The target is a type II toxin-antitoxin system RelE/ParE family toxin from Thomasclavelia ramosa.

Target sequence: MYMEESKYKVVITDQANEDIENILDYIDRNFYNPDINEKLVSMLETQVKTLSLFPEINRVRLVRKERDIRVAMLMNYLICYYIDYEKNTVNIIRVFHELEDYEYKLVVH

Starting nanobody, numbered sequentially like the target: QVQLQESGGGLVQAGGSLRLSCTASGRRISLFEVGWFRQAPGKEREFVATVYGSGDSTDYADSVKGRFTISRDNAKNTVYLQMNSLKPEDTAVYYCAAGGILPTTEPSDFDYWGQGTQVTVSS

This is the structural model for those sequences.
Amino acid sequence: MYMEESKYKVVITDQANEDIENILDYIDRNFYNPDINEKLVSMLETQVKTLSLFPEINRVRLVRKERDIRVAMLMNYLICYYIDYEKNTVNIIRVFHELEDYEYKLVVH
Amino acid sequence: QVQLQESGGGLVQAGGSLRLSCTASGRRISLFEVGWFRQAPGKEREFVATVYGSGDSTDYADSVKGRFTISRDNAKNTVYLQMNSLKPEDTAVYYCAAGGILPTTEPSDFDYWGQGTQVTVSS
């Protein structure tokens, strides 16, 4: 049995929660298929679980305000996050569509 | 922002039943763990029950297991706590709380709280 040495609390900021809600609203209004929303929520749960155990699994993509920003995939969306080693938290700050220019759009703080 | 509103509290005789409701606004409850905590006078707030995840997984405090059932209706954005076989020691203010998508039983990990609803079980 493999024992995990550390576990991080995953915090989804208000802005990231709004991004997720807007994505789900868009899907609800445009595809009329609740299975897509259920799959997205299930995959989000899986990604959050993975990040809580292996927060460094995704490489650093850019630096903003001295924070190392990492990106995890969620279907065709990108979860932008950083690790706070002092608080043992993973902070999900934005969720963008993969075709958006997240490097241009990402503002920390 | 998530706002939680409890309802369904009241006075009930021992052995009776009560159903609490917690309706959320602002966010989909499918993105949260939603749980019930309770606090009796002079005691710390204690975990009662929670529902979480895409499969509606549940967890219960040992003191209520078999008597209480938590469920949720995502279409109504509402979580229910069905309380059966009530005992005087169940008397407390019951709070609905919402946390992250992963489960926890620690009150400090829940970011959003309702104002509470009183449940009083008389003998």

All structures here are computer models, and the effects on binding are predicted from them, not measured.

## Trial 1: S54G

In the binder's CDR2, S54 rests against target S42 and hydrogen-bonds to target E45, partly through its backbone. S54G is predicted to render the binder neither more nor less potent. Glycine only grazes target E38, V41, S42 and E45, so the serine's bonds seem to add little in this pose. The starting design remains the baseline.

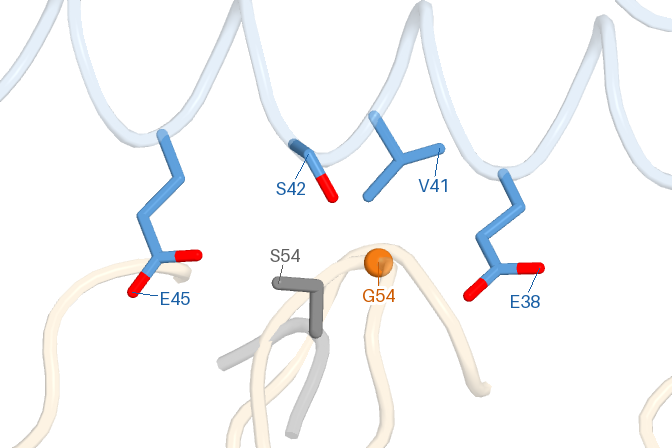
S54G near target E38, V41, S42 and E45, with the old side chain in gray, the new in orange and target residues in blue. The close-ups each come from a single predicted structure, whose polar contacts are dashed; some don't hold up in repeat predictions, and the text doesn't count them.

## Trial 2: L31A

L31, in CDR1, lies against I20, E21, L24 and V41 on the target's helices. Applied to the baseline, L31A strongly disfavors predicted binding. The variant cannot be placed reliably on the target. A methyl group is probably too small to cover this largely hydrophobic patch.

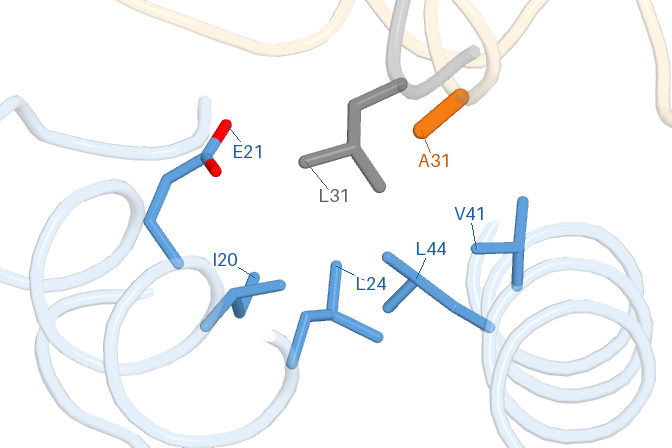
L31A laid onto the earlier pose, with target I20, E21, L24, V41 and L44.

## Trial 3: L31V

Valine replaces the same leucine over target I20, E21, L24 and V41. The L31V variant is predicted to be a much weaker binder than the baseline. Its position on the target is also uncertain. Valine is hydrophobic but shorter and branched next to the backbone, which suggests that leucine's reach and shape matter.

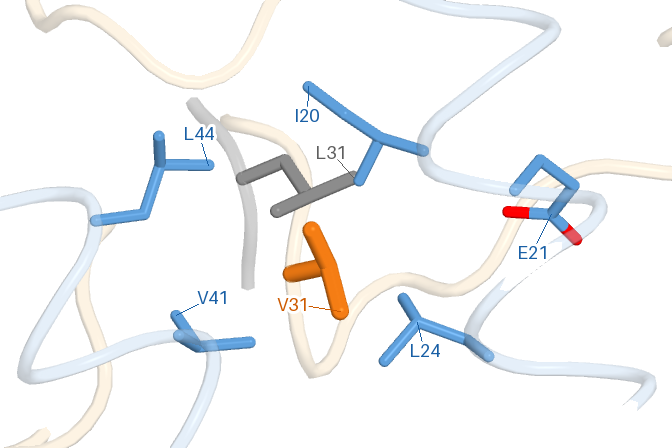
L31V with target I20, E21, L24, V41 and L44.

## Trial 4: R27E/S30D

In CDR1, R27 leans on target N17 and E21, while S30 just brushes target V41. With R27E/S30D, predicted binding worsens sharply. No dependable pose emerges. Added carboxylates may be repelled by a helix that already carries D14, E18 and E21, but neither substitution can be blamed individually.

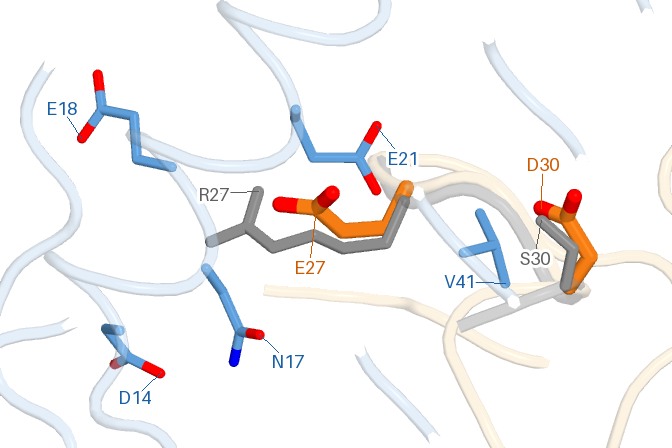
R27E/S30D laid onto the earlier pose, with target D14, N17, E18, E21 and V41.

## Trial 5: R27Y

Here R27, beside target N17 and E21, changes alone. With R27Y in place, the binder is expected to underperform the baseline by a wide margin. The model again fails to settle on a pose. Tyrosine adds no negative charge, so losing the flexible, positive arginine near an acidic surface may be damaging in itself.

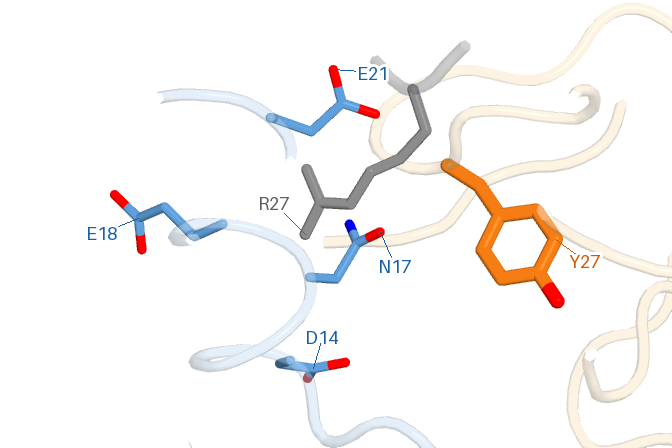
R27Y with target D14, N17, E18 and E21.

## Trial 6: F32Y

F32, in CDR1, has no consistent contact with the target. Against the baseline, the F32Y variant wins on predicted affinity. Y32 only skims target N17, while binder R27 gains a salt bridge to target D14 and binder L31 loses its packing on target E21. The added hydroxyl may help indirectly by adjusting how the loop sits. F32Y joins the baseline.

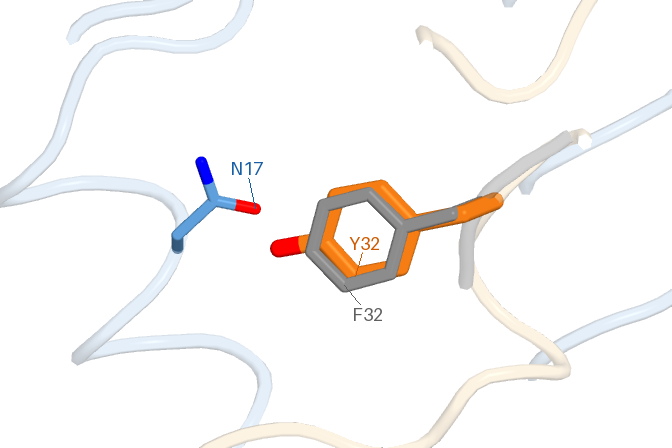
F32Y beside target N17.

## Trial 7: G100L/P103L

Neither G100 nor P103, both in CDR3, touches the target steadily. G100L/P103L renders the binder more potent in the prediction, and the pose shifts.

L100 forms a backbone-to-backbone hydrogen bond with target I12 and packs against target I12 and N17, while L103 meets target V48. Binder L31 regains target E21, and binder Y52 settles on target E45 and V48. Binder R27 lets go of target D14 and N17, and binder S54 leaves target S42.

CDR3 appears to pair with the edge of the target's strand while covering nearby hydrophobic side chains. The gain cannot be divided between the substitutions, and both enter the baseline.

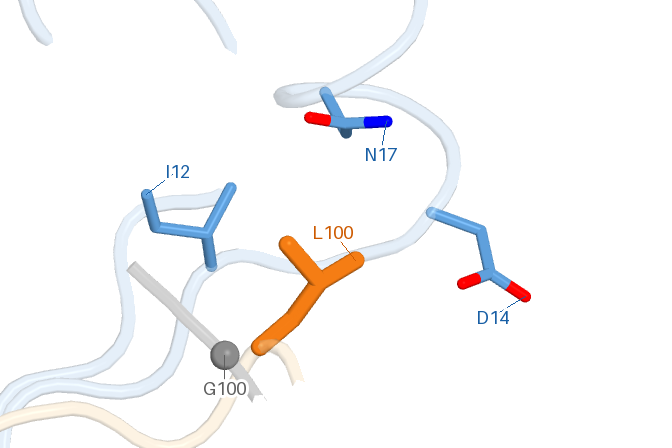
G100L near target I12, D14 and N17, with the previous binder laid onto the new pose.

## Trial 8: G53A/D56N

In CDR2, G53 lightly touches target V41 and E45, and D56 sits close to the like charge of E45. Applied to the baseline, G53A/D56N heavily disfavors modelled binding.

A53 makes a backbone hydrogen bond to target E45, N56 has no lasting contact, and the pose moves. Binder R27 gains a salt bridge to target D25 and binder L31 reaches target V41, but binder R28 loses its hold on target E21. That rearrangement may outweigh any relief of repulsion, and either substitution could cause it.

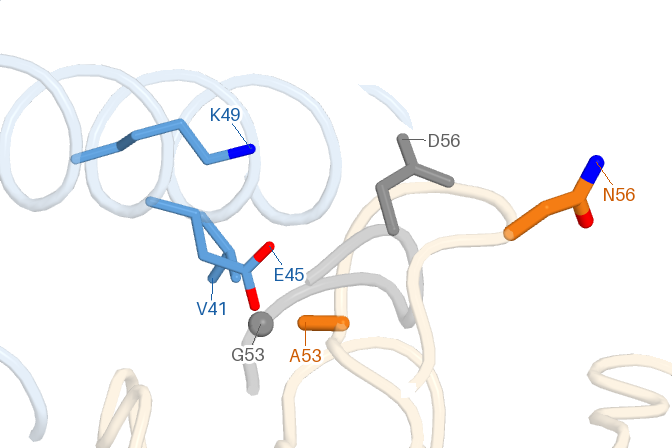
G53A/D56N with target V41, E45 and K49.

## Trial 9: L100Q

The binder's L100 bonds to the backbone of target I12 and packs on target I12 and N17. The L100Q variant is computed to be a far weaker binder than the baseline. Glutamine keeps the backbone bond and adds a hydrogen bond to target D14, but the packing disappears, as does that of binder S57 on target E45. A polar bond seems a poor trade for nonpolar cover here.

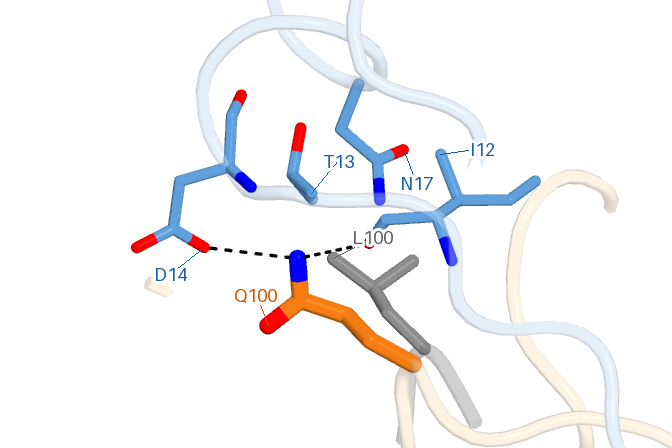
L100Q with target I12, T13, D14 and N17.

## Trial 10: L102Y

In the current pose, CDR3 residue L102 pairs its backbone with target V10 and nestles against target V10, I12 and V48. For L102Y, predicted binding worsens greatly. Tyrosine keeps all these contacts, so they do not explain the result. In CDR2, however, S57 loses its backbone bond and packing with target E45, and D56 no longer lies near E45. The larger ring may be nudging that loop away.

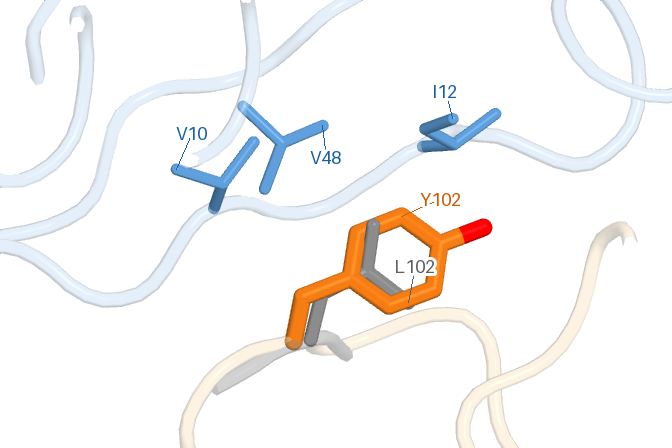
L102Y with target V10, I12 and V48.

## Trial 11: Y32T

The binder's Y32 makes only glancing contact with target N17. With Y32T in place, the binder is predicted to underperform the baseline. Threonine has no steady target contact, and binder R28 loses its backbone hydrogen bond to target E21. Since tyrosine beats both phenylalanine and threonine, ring and hydroxyl together may support the shape of CDR1.

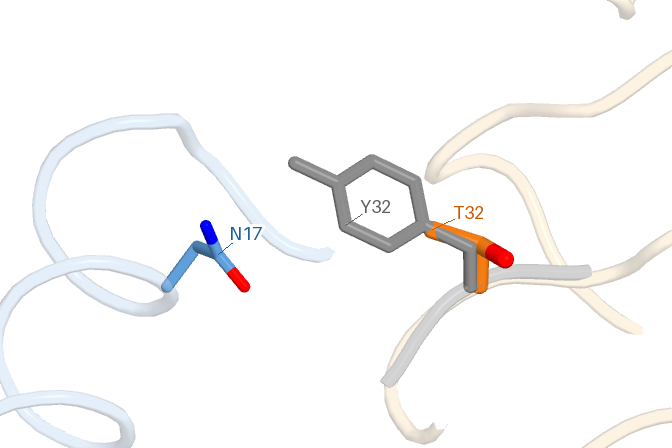
Y32T beside target N17.

## Trial 12: R28E

R28, in CDR1, forms salt bridges with target E21, D25 and D28, packs on target E21 and L24, and bonds to E21 through its backbone. Against the baseline, the R28E variant loses on computed affinity. Glutamate merely grazes target E21, and binder L31 slips off target L24. The likely cost is the loss of the positive charge that complements this acidic cluster.

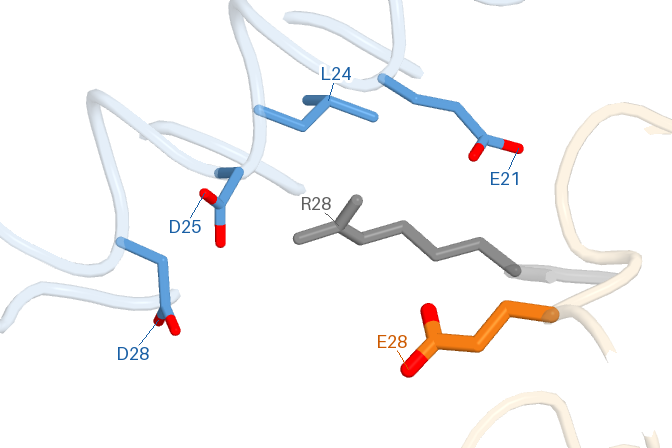
R28E with target E21, L24, D25 and D28.

## Trial 13: S54G

S54G is now applied to a baseline carrying F32Y/G100L/P103L, in which S54 hydrogen-bonds to target E45 through both backbone and side chain. The substitution is predicted to render the binder more potent.

Glycine keeps the backbone bond. Binder R28 gains a hydrogen bond to the backbone of target E21 and binder L103 reaches target K49, although binder S57 loses its bond to K49. Glycine's flexibility may let the binder seat better in the shifted pose, an advantage not seen in trial 1. S54G is carried forward.

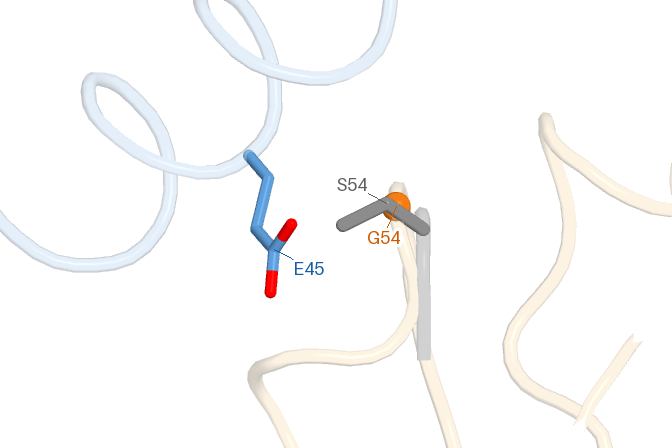
S54G beside target E45.

## Trial 14: Y52A

Y52, in CDR2, lies across target E45 and V48. Applied to the baseline, Y52A strongly disfavors predicted binding. Alanine scarcely reaches E45. In CDR1, R28 loses its backbone-mediated bonds with target E21, and L31 loses its packing there. The ring probably both covers the helix and steadies the wider interface.

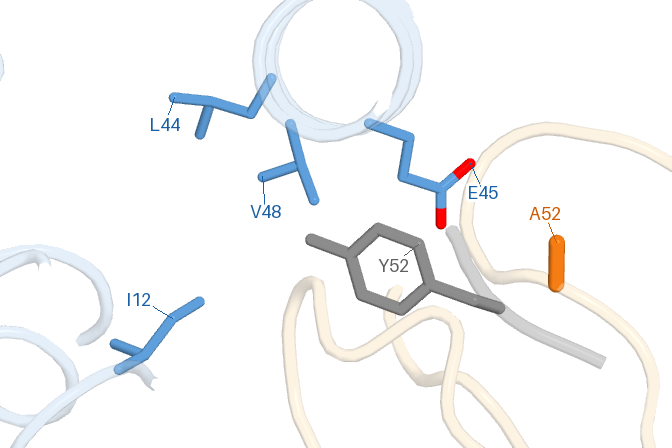
Y52A with target I12, L44, E45 and V48.

## Trial 15: L31E

The binder's L31 now contacts target I20, E21 and L24. The L31E variant is expected to be a much weaker binder than the baseline. Glutamate still packs on target E21 and L24, but misses I20 and brings its charge close to that of E21. Binder S30 picks up target V41, while binder R28 loses its packing and backbone-mediated bonds with target E21. Alongside alanine and valine, this suggests the site needs both length and nonpolar character.

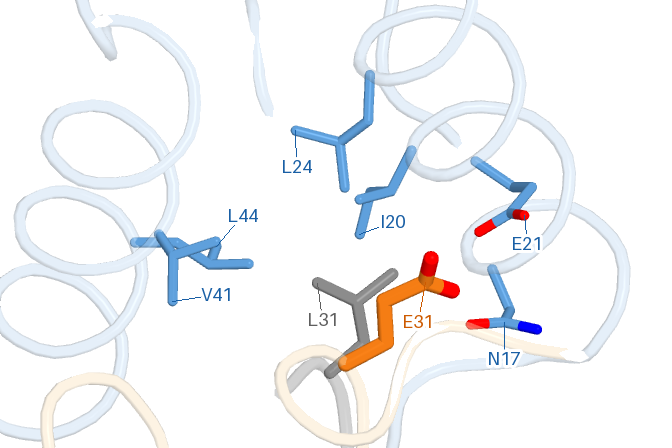
L31E with target N17, I20, E21, L24, V41 and L44.

## Trial 16: R28L

Leucine replaces the binder's R28, which bridges target E21, D25 and D28 and rests on target L24. With R28L, modelled binding worsens severely. Leucine finds no stable contact. Binder L31 comes off target L24 and binder L103 off target K49, while binder S57 and T104 gain contacts with target K49 and K9, respectively. A neutral replacement also fares poorly, so losing arginine's interactions probably matters more than the repulsion glutamate could add.

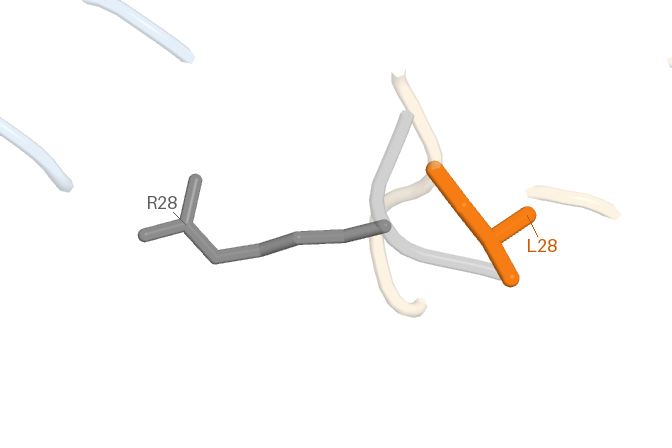
R28L, with the previous binder laid onto the new pose.

## Trial 17: Y52N

Asparagine takes the place of the binder's Y52 on target E45 and V48. With Y52N in place, the binder is predicted to fall far short of the baseline. N52 packs on and hydrogen-bonds to target E45, and binder G53 adds a backbone bond to it, but the contact with V48 is gone. Binder L31 also loses target E21 and L24, and binder R28 its bond to the E21 backbone. As with alanine, the missing ring is the likely cause.

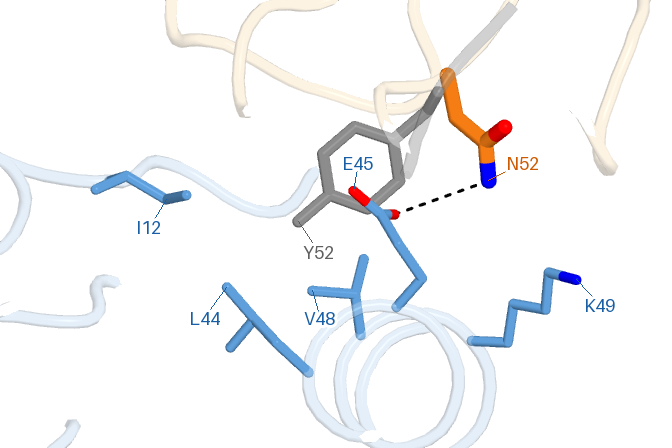
Y52N with target I12, L44, E45, V48 and K49.

## The resulting design

The best design is the trial 13 baseline, F32Y/S54G/G100L/P103L. Its interface is modelled with confidence, and it is predicted to bind far better than the starting nanobody.

Final sequence: QVQLQESGGGLVQAGGSLRLSCTASGRRISLYEVGWFRQAPGKEREFVATVYGGGDSTDYADSVKGRFTISRDNAKNTVYLQMNSLKPEDTAVYYCAAGLILLTTEPSDFDYWGQGTQVTVSS

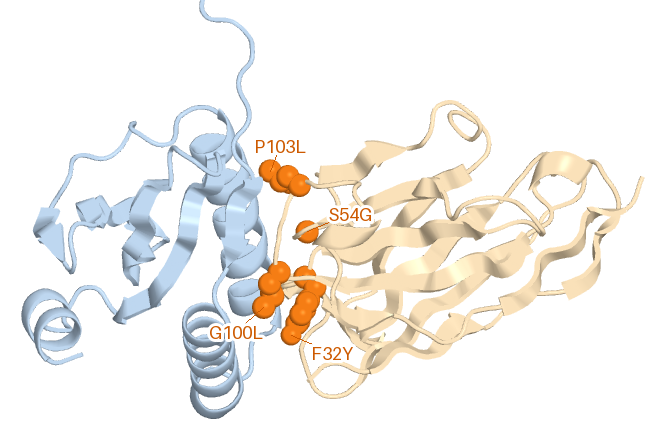
The final complex, with the target in pale blue, the binder in pale orange and the substituted side chains as orange spheres.

## What this target wants

Along the target's strand, the predictions favor a hydrophobic CDR3 that pairs backbone to backbone. Binder L100 bonds to target I12 and binder L102 to target V10, while binder L103 covers target V48 and K49. Binder I101 packs on target K9 and V11, and binder D109 forms a salt bridge with K9, though neither is tested by substitution.

In CDR1, they favor arginine at 28 for the target's acidic E21, D25 and D28, arginine beside it at 27, leucine at 31 for target I20 and L24, and tyrosine at 32, probably as support. In CDR2, they favor tyrosine at 52 over target E45 and V48 and, in the final pose, glycine at 54, whose backbone bonds to E45 along with those of binder D56 and S57.

The predictions argue against replacing either CDR1 arginine, shortening or charging position 31, enlarging 102 to tyrosine, and removing the like charge at 56 by way of G53A/D56N. They also disfavor giving up packing at 52 or 100 for a new hydrogen bond.